Interviewer: The target is a C-type lectin domain-containing protein from Anura: MGIFSHVCIFPPRAIAFHVCMLLGHGAISSPLSAQVRSSCPNGWFFYKANCYGYFRYPLSWSEAEYDCQAYGHGAHLASILDSAEADIIASHIAAYQTNQPVWIGLHDPEQNGRWKWNDGSMYNYRSWLPGQPDNSNSAEYCGEMSCRERFLKWNDSNCKAAKQYVCKFKP

The starting minibinder is: MSLKEKIEELLEEFEKELPKLKDNEKLKRFFRKIIAYLRKVLENGDERDIEQVRRFAERVLRDYKEGRFKPDSLDQ

Structure prediction before any mutation:
Amino acid sequence: MGIFSHVCIFPPRAIAFHVCMLLGHGAISSPLSAQVRSSCPNGWFFYKANCYGYFRYPLSWSEAEYDCQAYGHGAHLASILDSAEADIIASHIAAYQTNQPVWIGLHDPEQNGRWKWNDGSMYNYRSWLPGQPDNSNSAEYCGEMSCRERFLKWNDSNCKAAKQYVCKFKP
Amino acid sequence: MSLKEKIEELLEEFEKELPKLKDNEKLKRFFRKIIAYLRKVLENGDERDIEQVRRFAERVLRDYKEGRFKPDSLDQ
Repeated sequence: MGIFSHVCIFPPRAIAFHVCMLLGHGAISSPLSAQVRSSCPNGWFFYKANCYGYFRYPLSWSEAEYDCQAYGHGAHLASILDSAEADIIASHIAAYQTNQPVWIGLHDPEQNGRWKWNDGSMYNYRSWLPGQPDNSNSAEYCGEMSCRERFLKWNDSNCKAAKQYVCKFKP
Repeated sequence: MSLKEKIEELLEEFEKELPKLKDNEKLKRFFRKIIAYLRKVLENGDERDIEQVRRFAERVLRDYKEGRFKPDSLDQ
């Protein structure tokens, strides 16, 4: 499980290997290689007309959303709208070898089981962990990428918990 | 001013404001969190983390001083 992660310089697996090798796998130890391709802020990465920033200082969901909005109109906690976008975001987060979940822009603002992306994107793509969202404790209305399944699956969580996060905006 | 000196200046500003928040425990907890992150990046931050925390802290401080800080940004 951890052998290739601890020894290998390929944080992503075989399929993402080609992407990492082309986009800066030789500089995989540096998030700066993603920035070279766009007008994104320093340390952010670019994918299909969007900039994505990963932040390691934990904040509540609302605090993280406040921080994301500083980057401009339309900047929010990241939506994940298809599997290719999920793979790119997960690969960049996994490179830091974190074991902590990561906030995304997924939430249930009316607390009625209707999940939404805070940036207004359509909620069609679903990637919940099995059995999720389960709203355990009747207080879990925000969505996170789980470190289980290499950040490709989601869990619902208490919005007040401090977590790392990903911002997304169109430059 | 160096990036390290800017972090130290921000620390002094937040520490000066913290006791003035005596009736707002939600905001006090938020400021303590920012102070902790400023100290952490000063001690062990790489350049990207330092810049990100600096930018965040500066915005919070500016919004607070100008009366624009939104309560919905604080989960309490």

Designer: Every structure and outcome here comes from computation, not from an assay.

Interviewer: Do methionine in place of Arg48 and serine in place of Asp75 weaken or strengthen the binder's grip?

Designer: Neither; the predicted grip is essentially unchanged. Met48 still touches target Gly43. It loses arginine's hydrogen bonds but removes a positive charge near target Arg56, and these effects may cancel. The starting sequence remains the working design.

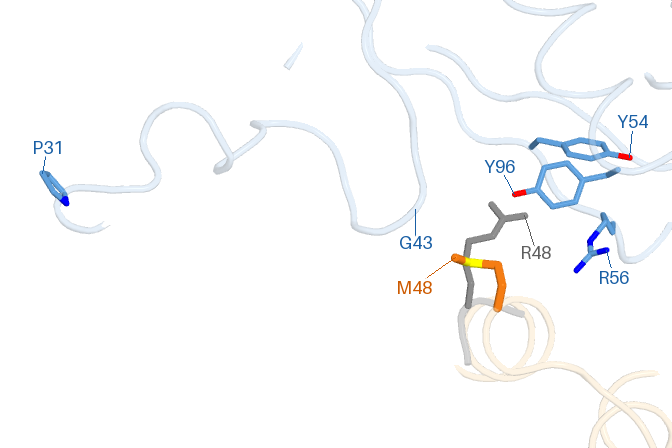
Methionine (orange) in place of Arg48 (gray), with target Gly43, Tyr54 and Arg56 (blue). Each close-up shows one of several predicted models, with close polar atoms joined by dashes; some don't hold up in repeat predictions, and the text doesn't count them.

Interviewer: Would methionine in place of Phe30 and tryptophan in place of Arg48 destabilise the complex?

Designer: No, stability likely stays the same, so neither is kept. Met30 lies against target Glu63 and adds Tyr66, while Trp48 trades hydrogen bonds for contact with target Asn42.

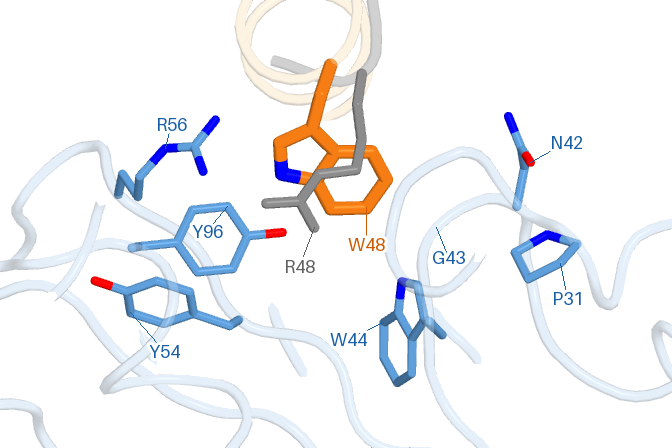
Tryptophan in place of Arg48, with target Asn42, Gly43 and Arg56.

Interviewer: How do asparagine in place of Lys33, glutamine in place of Tyr37 and tyrosine in place of Arg48 affect affinity?

Designer: Negatively, in the prediction. The binder loses salt bridges from Lys33 to target Glu63 and from Asp46 to target Arg56, plus Tyr37's hold on target Pro58. Any of these could matter.

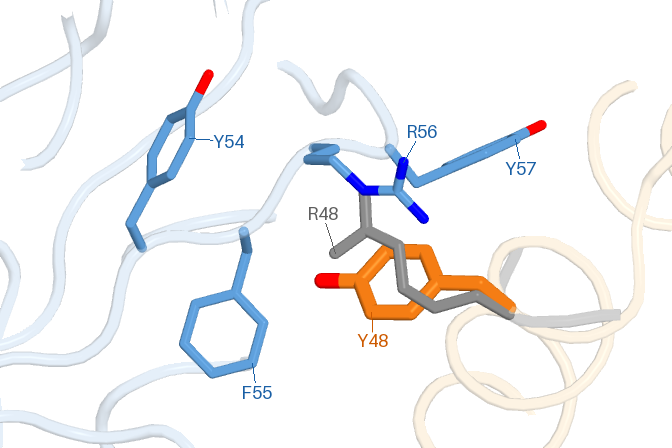
Tyrosine in place of Arg48 near target Arg56, with the old binder overlaid on the new pose.

Interviewer: Would methionine in place of Phe69 and alanine in place of Asp75 make the binder better?

Designer: Probably not; it looks unchanged. Met69 only grazes target Tyr66, where phenylalanine rested, and Asp75 had little contact to lose.

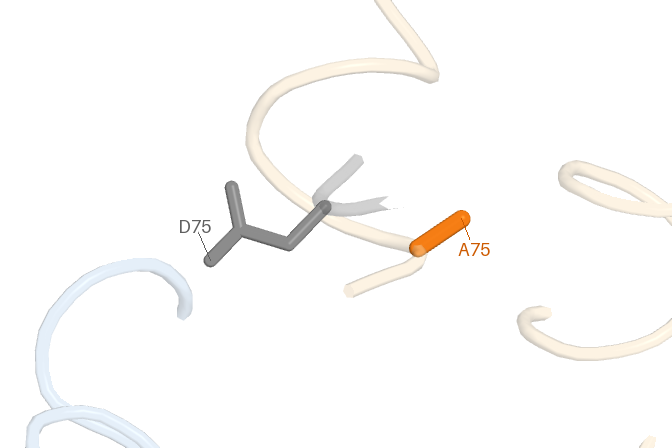
Alanine in place of Asp75, with the old binder overlaid on the new pose.

Interviewer: Predict the outcome of isoleucine in place of Arg48, tyrosine in place of Gln52 and phenylalanine in place of Leu74.

Designer: Complex formation is predicted to be favoured, and all three enter the working design. On the binder's third helix, Ile48 removes the like charge beside target Arg56. Tyr52 reaches beyond target Phe55 to Trp44 and Tyr57, and hydrogen-bonds to the Asn42 backbone. In the binder's tail, Phe74 settles against target Ser62, Glu63 and Tyr66, where leucine hardly made contact. The credit cannot be divided.

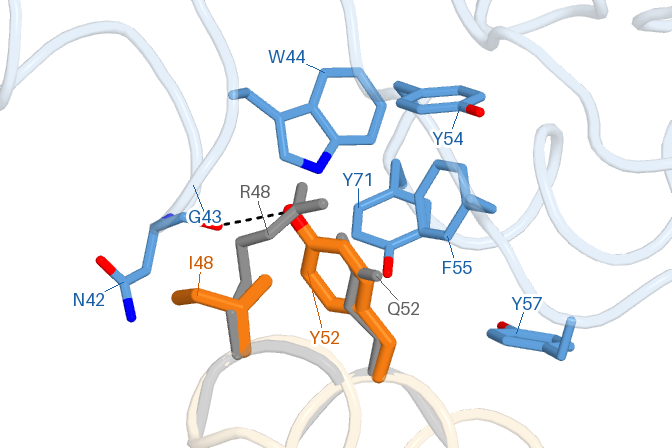
Tyrosine in place of Gln52 and isoleucine in place of Arg48, with target Asn42, Trp44, Phe55 and Tyr57.

Interviewer: Do isoleucine in place of Tyr37, glutamine in place of Tyr52 and leucine in place of Phe74 alter the grip?

Designer: The modelled grip is essentially unchanged, so none is kept. Ile37 lets go of target Pro58, but in a shifted pose Gln52 finds new hydrogen bonds and Leu74 retains phenylalanine's packing partners, which may compensate.

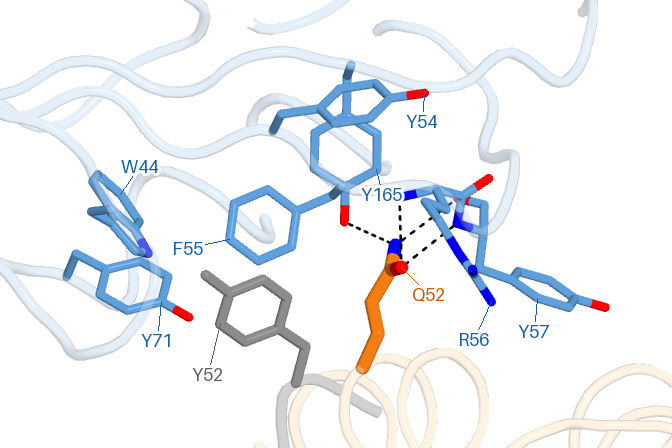
Glutamine in place of Tyr52, with target Arg56, Tyr57 and Tyr165.

Interviewer: Would glutamate in place of Ile48 and histidine in place of Arg55 destabilise the complex?

Designer: Yes, it is likely destabilised. The pose moves, position 48 leaves target Asn42 for Phe10, and position 55 loses target Tyr71. Binder Asp46 also parts from target Arg56. Neither substitution is kept.

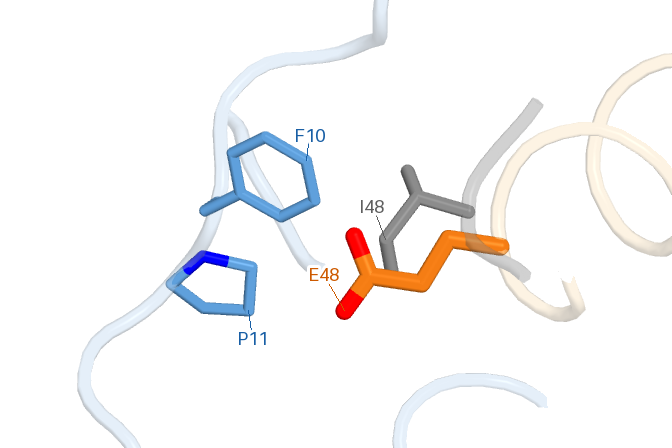
Glutamate in place of Ile48 near target Phe10 and Pro11, with the old binder overlaid on the new pose.

Interviewer: Is the effect of valine in place of Tyr52, threonine in place of Asp75 and aspartate in place of Gln76 positive, negative or null?

Designer: Negative for predicted affinity. The pose shifts, and the small Val52 keeps only target Tyr57 from the aromatic patch. Thr75 gains target Cys159 as position 76 loses it, and binder Tyr37 leaves target Pro58. Reduced packing is a plausible cause.

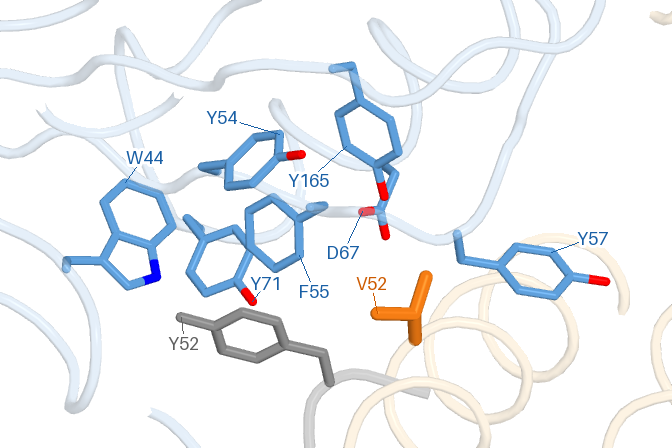
Valine in place of Tyr52, with target Trp44, Phe55 and Tyr57.

Interviewer: Would methionine in place of Asp49 and lysine in place of Arg55 improve the binder?

Designer: Probably not; it looks worse. Uncharged Met49 cannot keep the salt bridge to target Arg56, and binder Asp46 loses its bridge too. Lys55 lacks arginine's hydrogen bond and packing with target Tyr71.

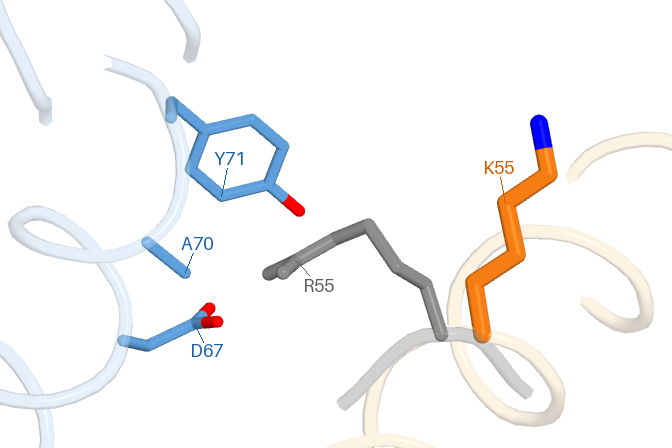
Lysine in place of Arg55, with target Asp67, Ala70 and Tyr71.

Interviewer: Predict the outcome of tyrosine in place of Phe30 and glutamine in place of Glu51.

Designer: Complex formation is predicted to be strongly disfavoured. Tyr30, on the second helix, gains a hydrogen bond to target Glu63. However, binder positions 51 and 52 lose theirs to target Asn42, and binder Tyr37 leaves target Pro58. The losses apparently outweigh the gain.

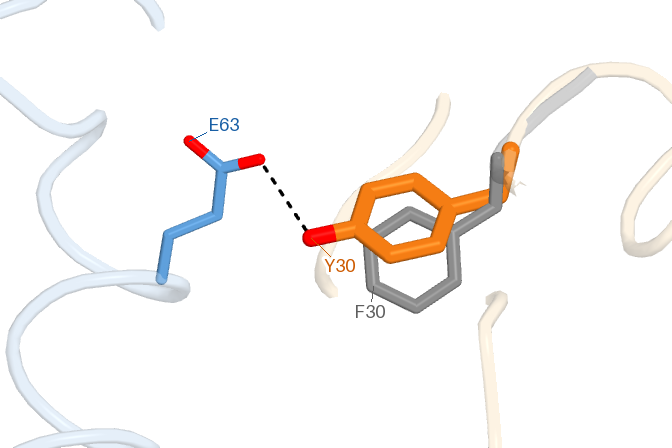
Tyrosine in place of Phe30 near target Glu63, with the old binder overlaid on the new pose.

Interviewer: Do methionine in place of Phe69 and tyrosine in place of Phe74 weaken or strengthen the grip?

Designer: They greatly weaken the predicted grip. Tyr74 loses target Ser62, Glu63 and Tyr66, and Met69 scarcely reaches that tyrosine. Met69 was tolerated in an earlier step, so suspicion falls on the added hydroxyl, which is costly to bury without a partner.

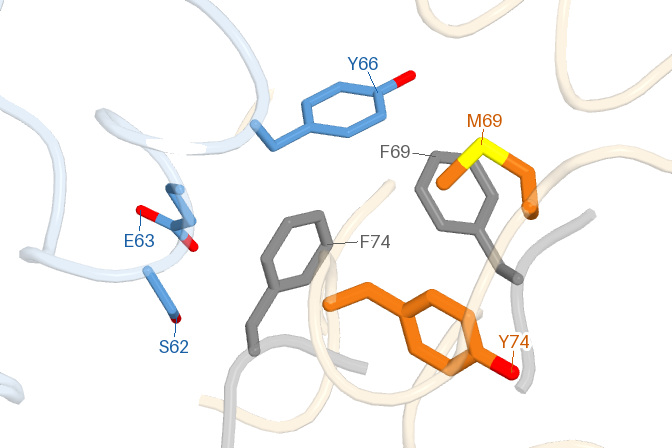
Tyrosine in place of Phe74 and methionine in place of Phe69, with target Ser62, Glu63 and Tyr66.

Interviewer: Would isoleucine in place of Val53 and histidine in place of Arg59 destabilise the complex?

Designer: No, it is likely stabilised, and both join the working design. Ile53 meets target Tyr57 as valine did. His59 stays against target Tyr66 and Ala70, without arginine's hydrogen bond. These contacts don't explain the gain.

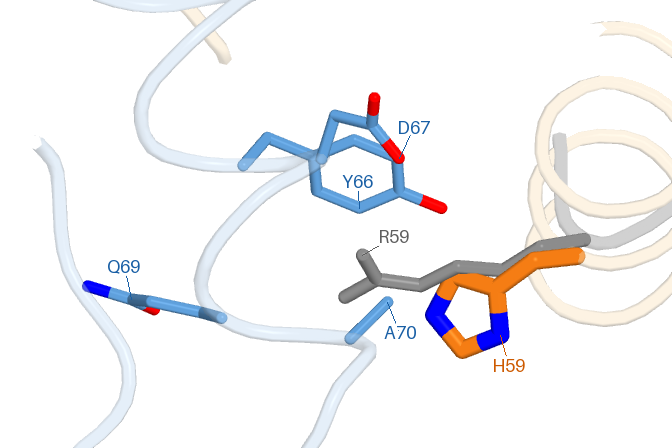
Histidine in place of Arg59, with target Tyr66 and Ala70.

Interviewer: What effect do glutamine in place of Tyr52 and glutamate in place of Asp72 have on affinity?

Designer: Null, as computed. Gln52 loses target Trp44 but keeps Phe55 and Tyr57, and bonds to the Tyr54 backbone, perhaps compensating. Position 72 has no lasting contact either way.

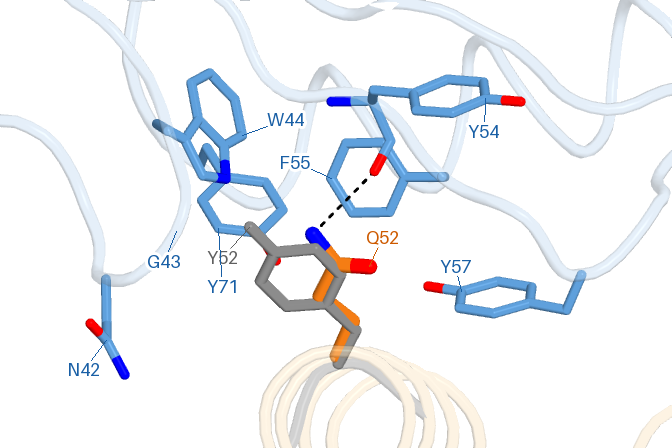
Glutamine in place of Tyr52, with target Trp44, Tyr54, Phe55 and Tyr57.

Interviewer: Would glutamine in place of Tyr52 with threonine in place of Val60 make the binder better?

Designer: Probably not; it looks unchanged, and the working design stands. Gln52 again bonds to the backbone of target Tyr54. Thr60 mostly withdraws from target Tyr66, while binder Phe30 gains contact there.

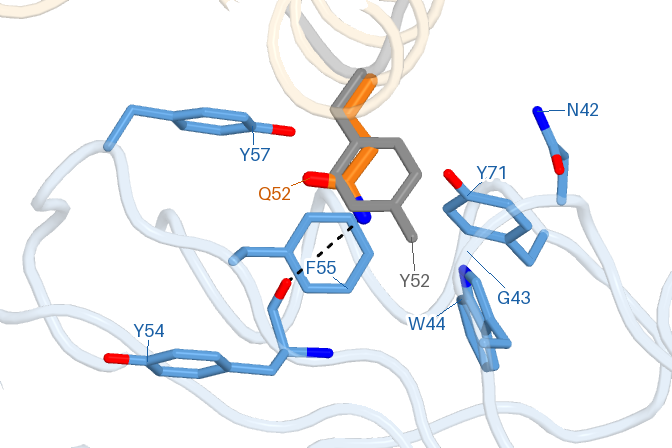
Glutamine in place of Tyr52, with target Tyr54, Phe55 and Tyr57.

Interviewer: Predict the outcome of tyrosine in place of Arg55 and asparagine in place of Phe56.

Designer: Complex formation is predicted to be heavily disfavoured. Phe56 spanned target Tyr57, Leu59, Tyr66 and Asp67, and the small, polar asparagine reaches only Asp67. Tyr55 adds contact with target Ala70, so the lost central hydrophobic packing seems the likelier cause. Binder Tyr37 also leaves target Pro58.

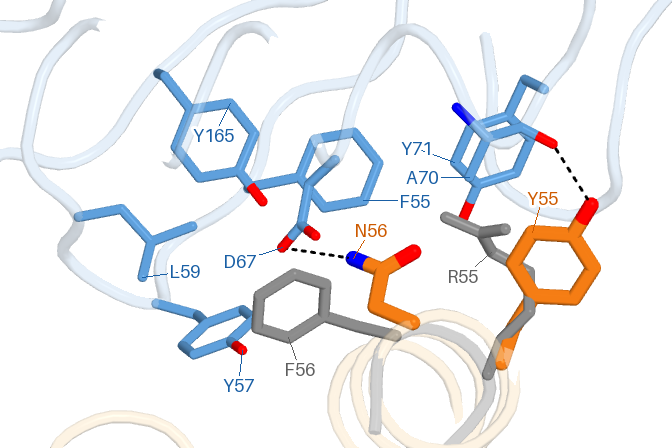
Asparagine in place of Phe56 and tyrosine in place of Arg55, with target Tyr57, Leu59, Asp67 and Ala70.

Interviewer: Do glutamine in place of Glu51, histidine in place of Arg55 and asparagine in place of His59 loosen or tighten the grip?

Designer: Neither, by prediction, so none is kept. Gln51 largely releases target Asn42, His55 meets target Ala70 and Tyr71, and Asn59 keeps target Ala70. Tolerance here suggests that Tyr30 and Glu48 drove the earlier setbacks involving Gln51 and His55.

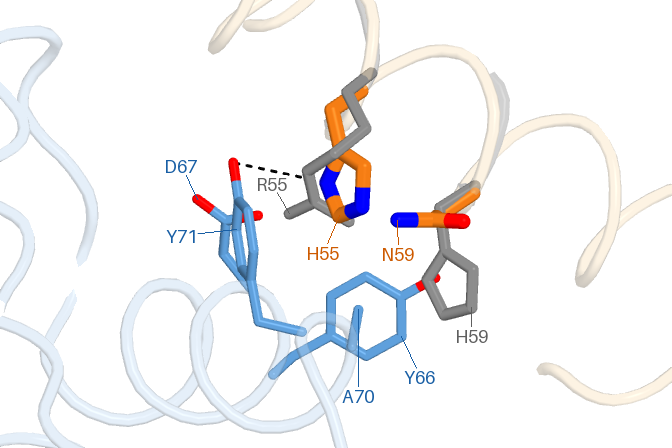
Histidine in place of Arg55 and asparagine in place of His59, with target Tyr66, Ala70 and Tyr71.

Interviewer: Would lysine in place of Ile53 and tyrosine in place of Phe74 destabilise the complex?

Designer: Yes, it is likely severely destabilised. The binder cannot be placed reliably, so its new contacts are unknown. Lysine brings a charge where isoleucine lay against target Tyr57, and Tyr74 has accompanied a large setback before. Either could be responsible.

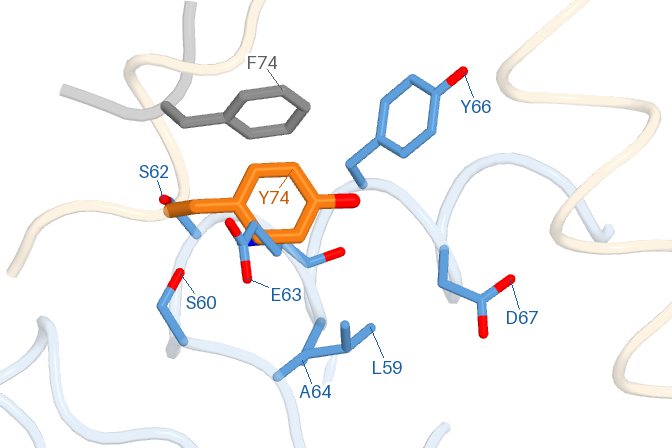
Tyrosine in place of Phe74, overlaid on the earlier pose, with target Ser62, Glu63 and Tyr66.

Interviewer: Is the effect of histidine in place of Arg55 and leucine in place of Phe56 positive, negative or null?

Designer: Positive for predicted affinity, and both are kept. His55 touches target Ala70 as well as Tyr71. Leu56 retains target Tyr57, Tyr66 and Asp67, while binder Phe30 picks up target Leu59 and Tyr66. A smaller hydrophobic residue may let the helices settle better, though neither substitution is isolated.

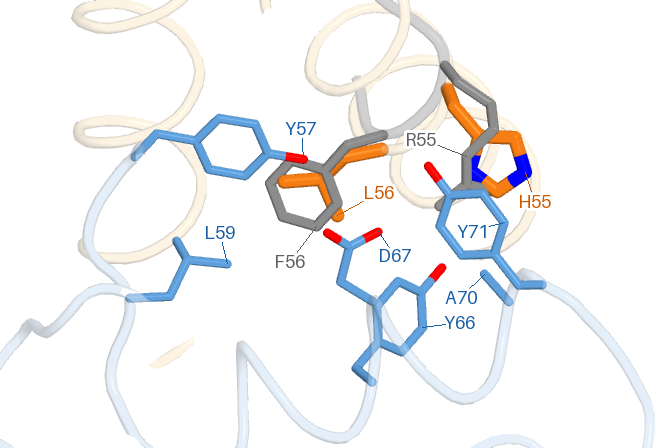
Leucine in place of Phe56 and histidine in place of Arg55, with target Tyr57, Tyr66, Ala70 and Tyr71.

Interviewer: Which design is best overall?

Designer: That one, which is predicted to be far better than the start, with a confidently modelled interface. It carries Ile48, Tyr52, Ile53, His55, Leu56, His59 and Phe74: MSLKEKIEELLEEFEKELPKLKDNEKLKRFFRKIIAYLRKVLENGDEIDIEYIRHLAEHVLRDYKEGRFKPDSFDQ

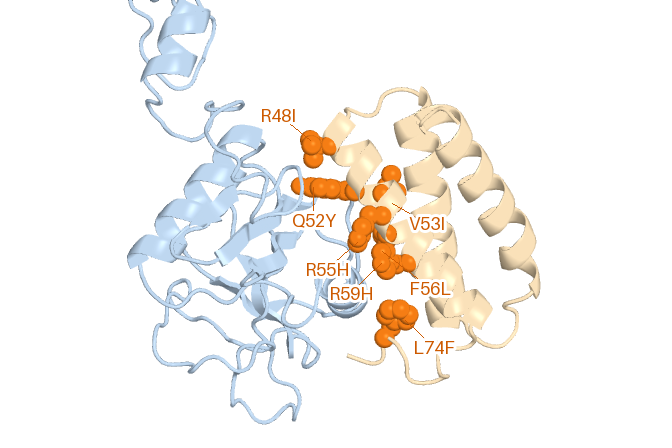
The final complex, with the target pale blue, the binder pale orange and the substituted side chains as orange spheres.

Interviewer: What does this target want from a binder?

Designer: The predictions favour hydrophobic packing around target Tyr57 and Tyr66, supplied by binder Ile53, Leu56, Phe30 and Phe74. Binder Tyr52 covers target Trp44 and Phe55, though glutamine there fares similarly. Histidines at binder positions 55 and 59 suit the surface around target Ala70, and isoleucine serves at 48.

They also favour keeping binder Asp46 and Asp49 paired with target Arg56, binder Lys33 with target Glu63, and binder Tyr37 against target Pro58.

In the binder, they argue most against tyrosine at 30 or 74, lysine at 53 and asparagine at 56, and less strongly against glutamate at 48, valine at 52 or losing the acid at 49. Each warning is an inference, because every step changes more than one residue.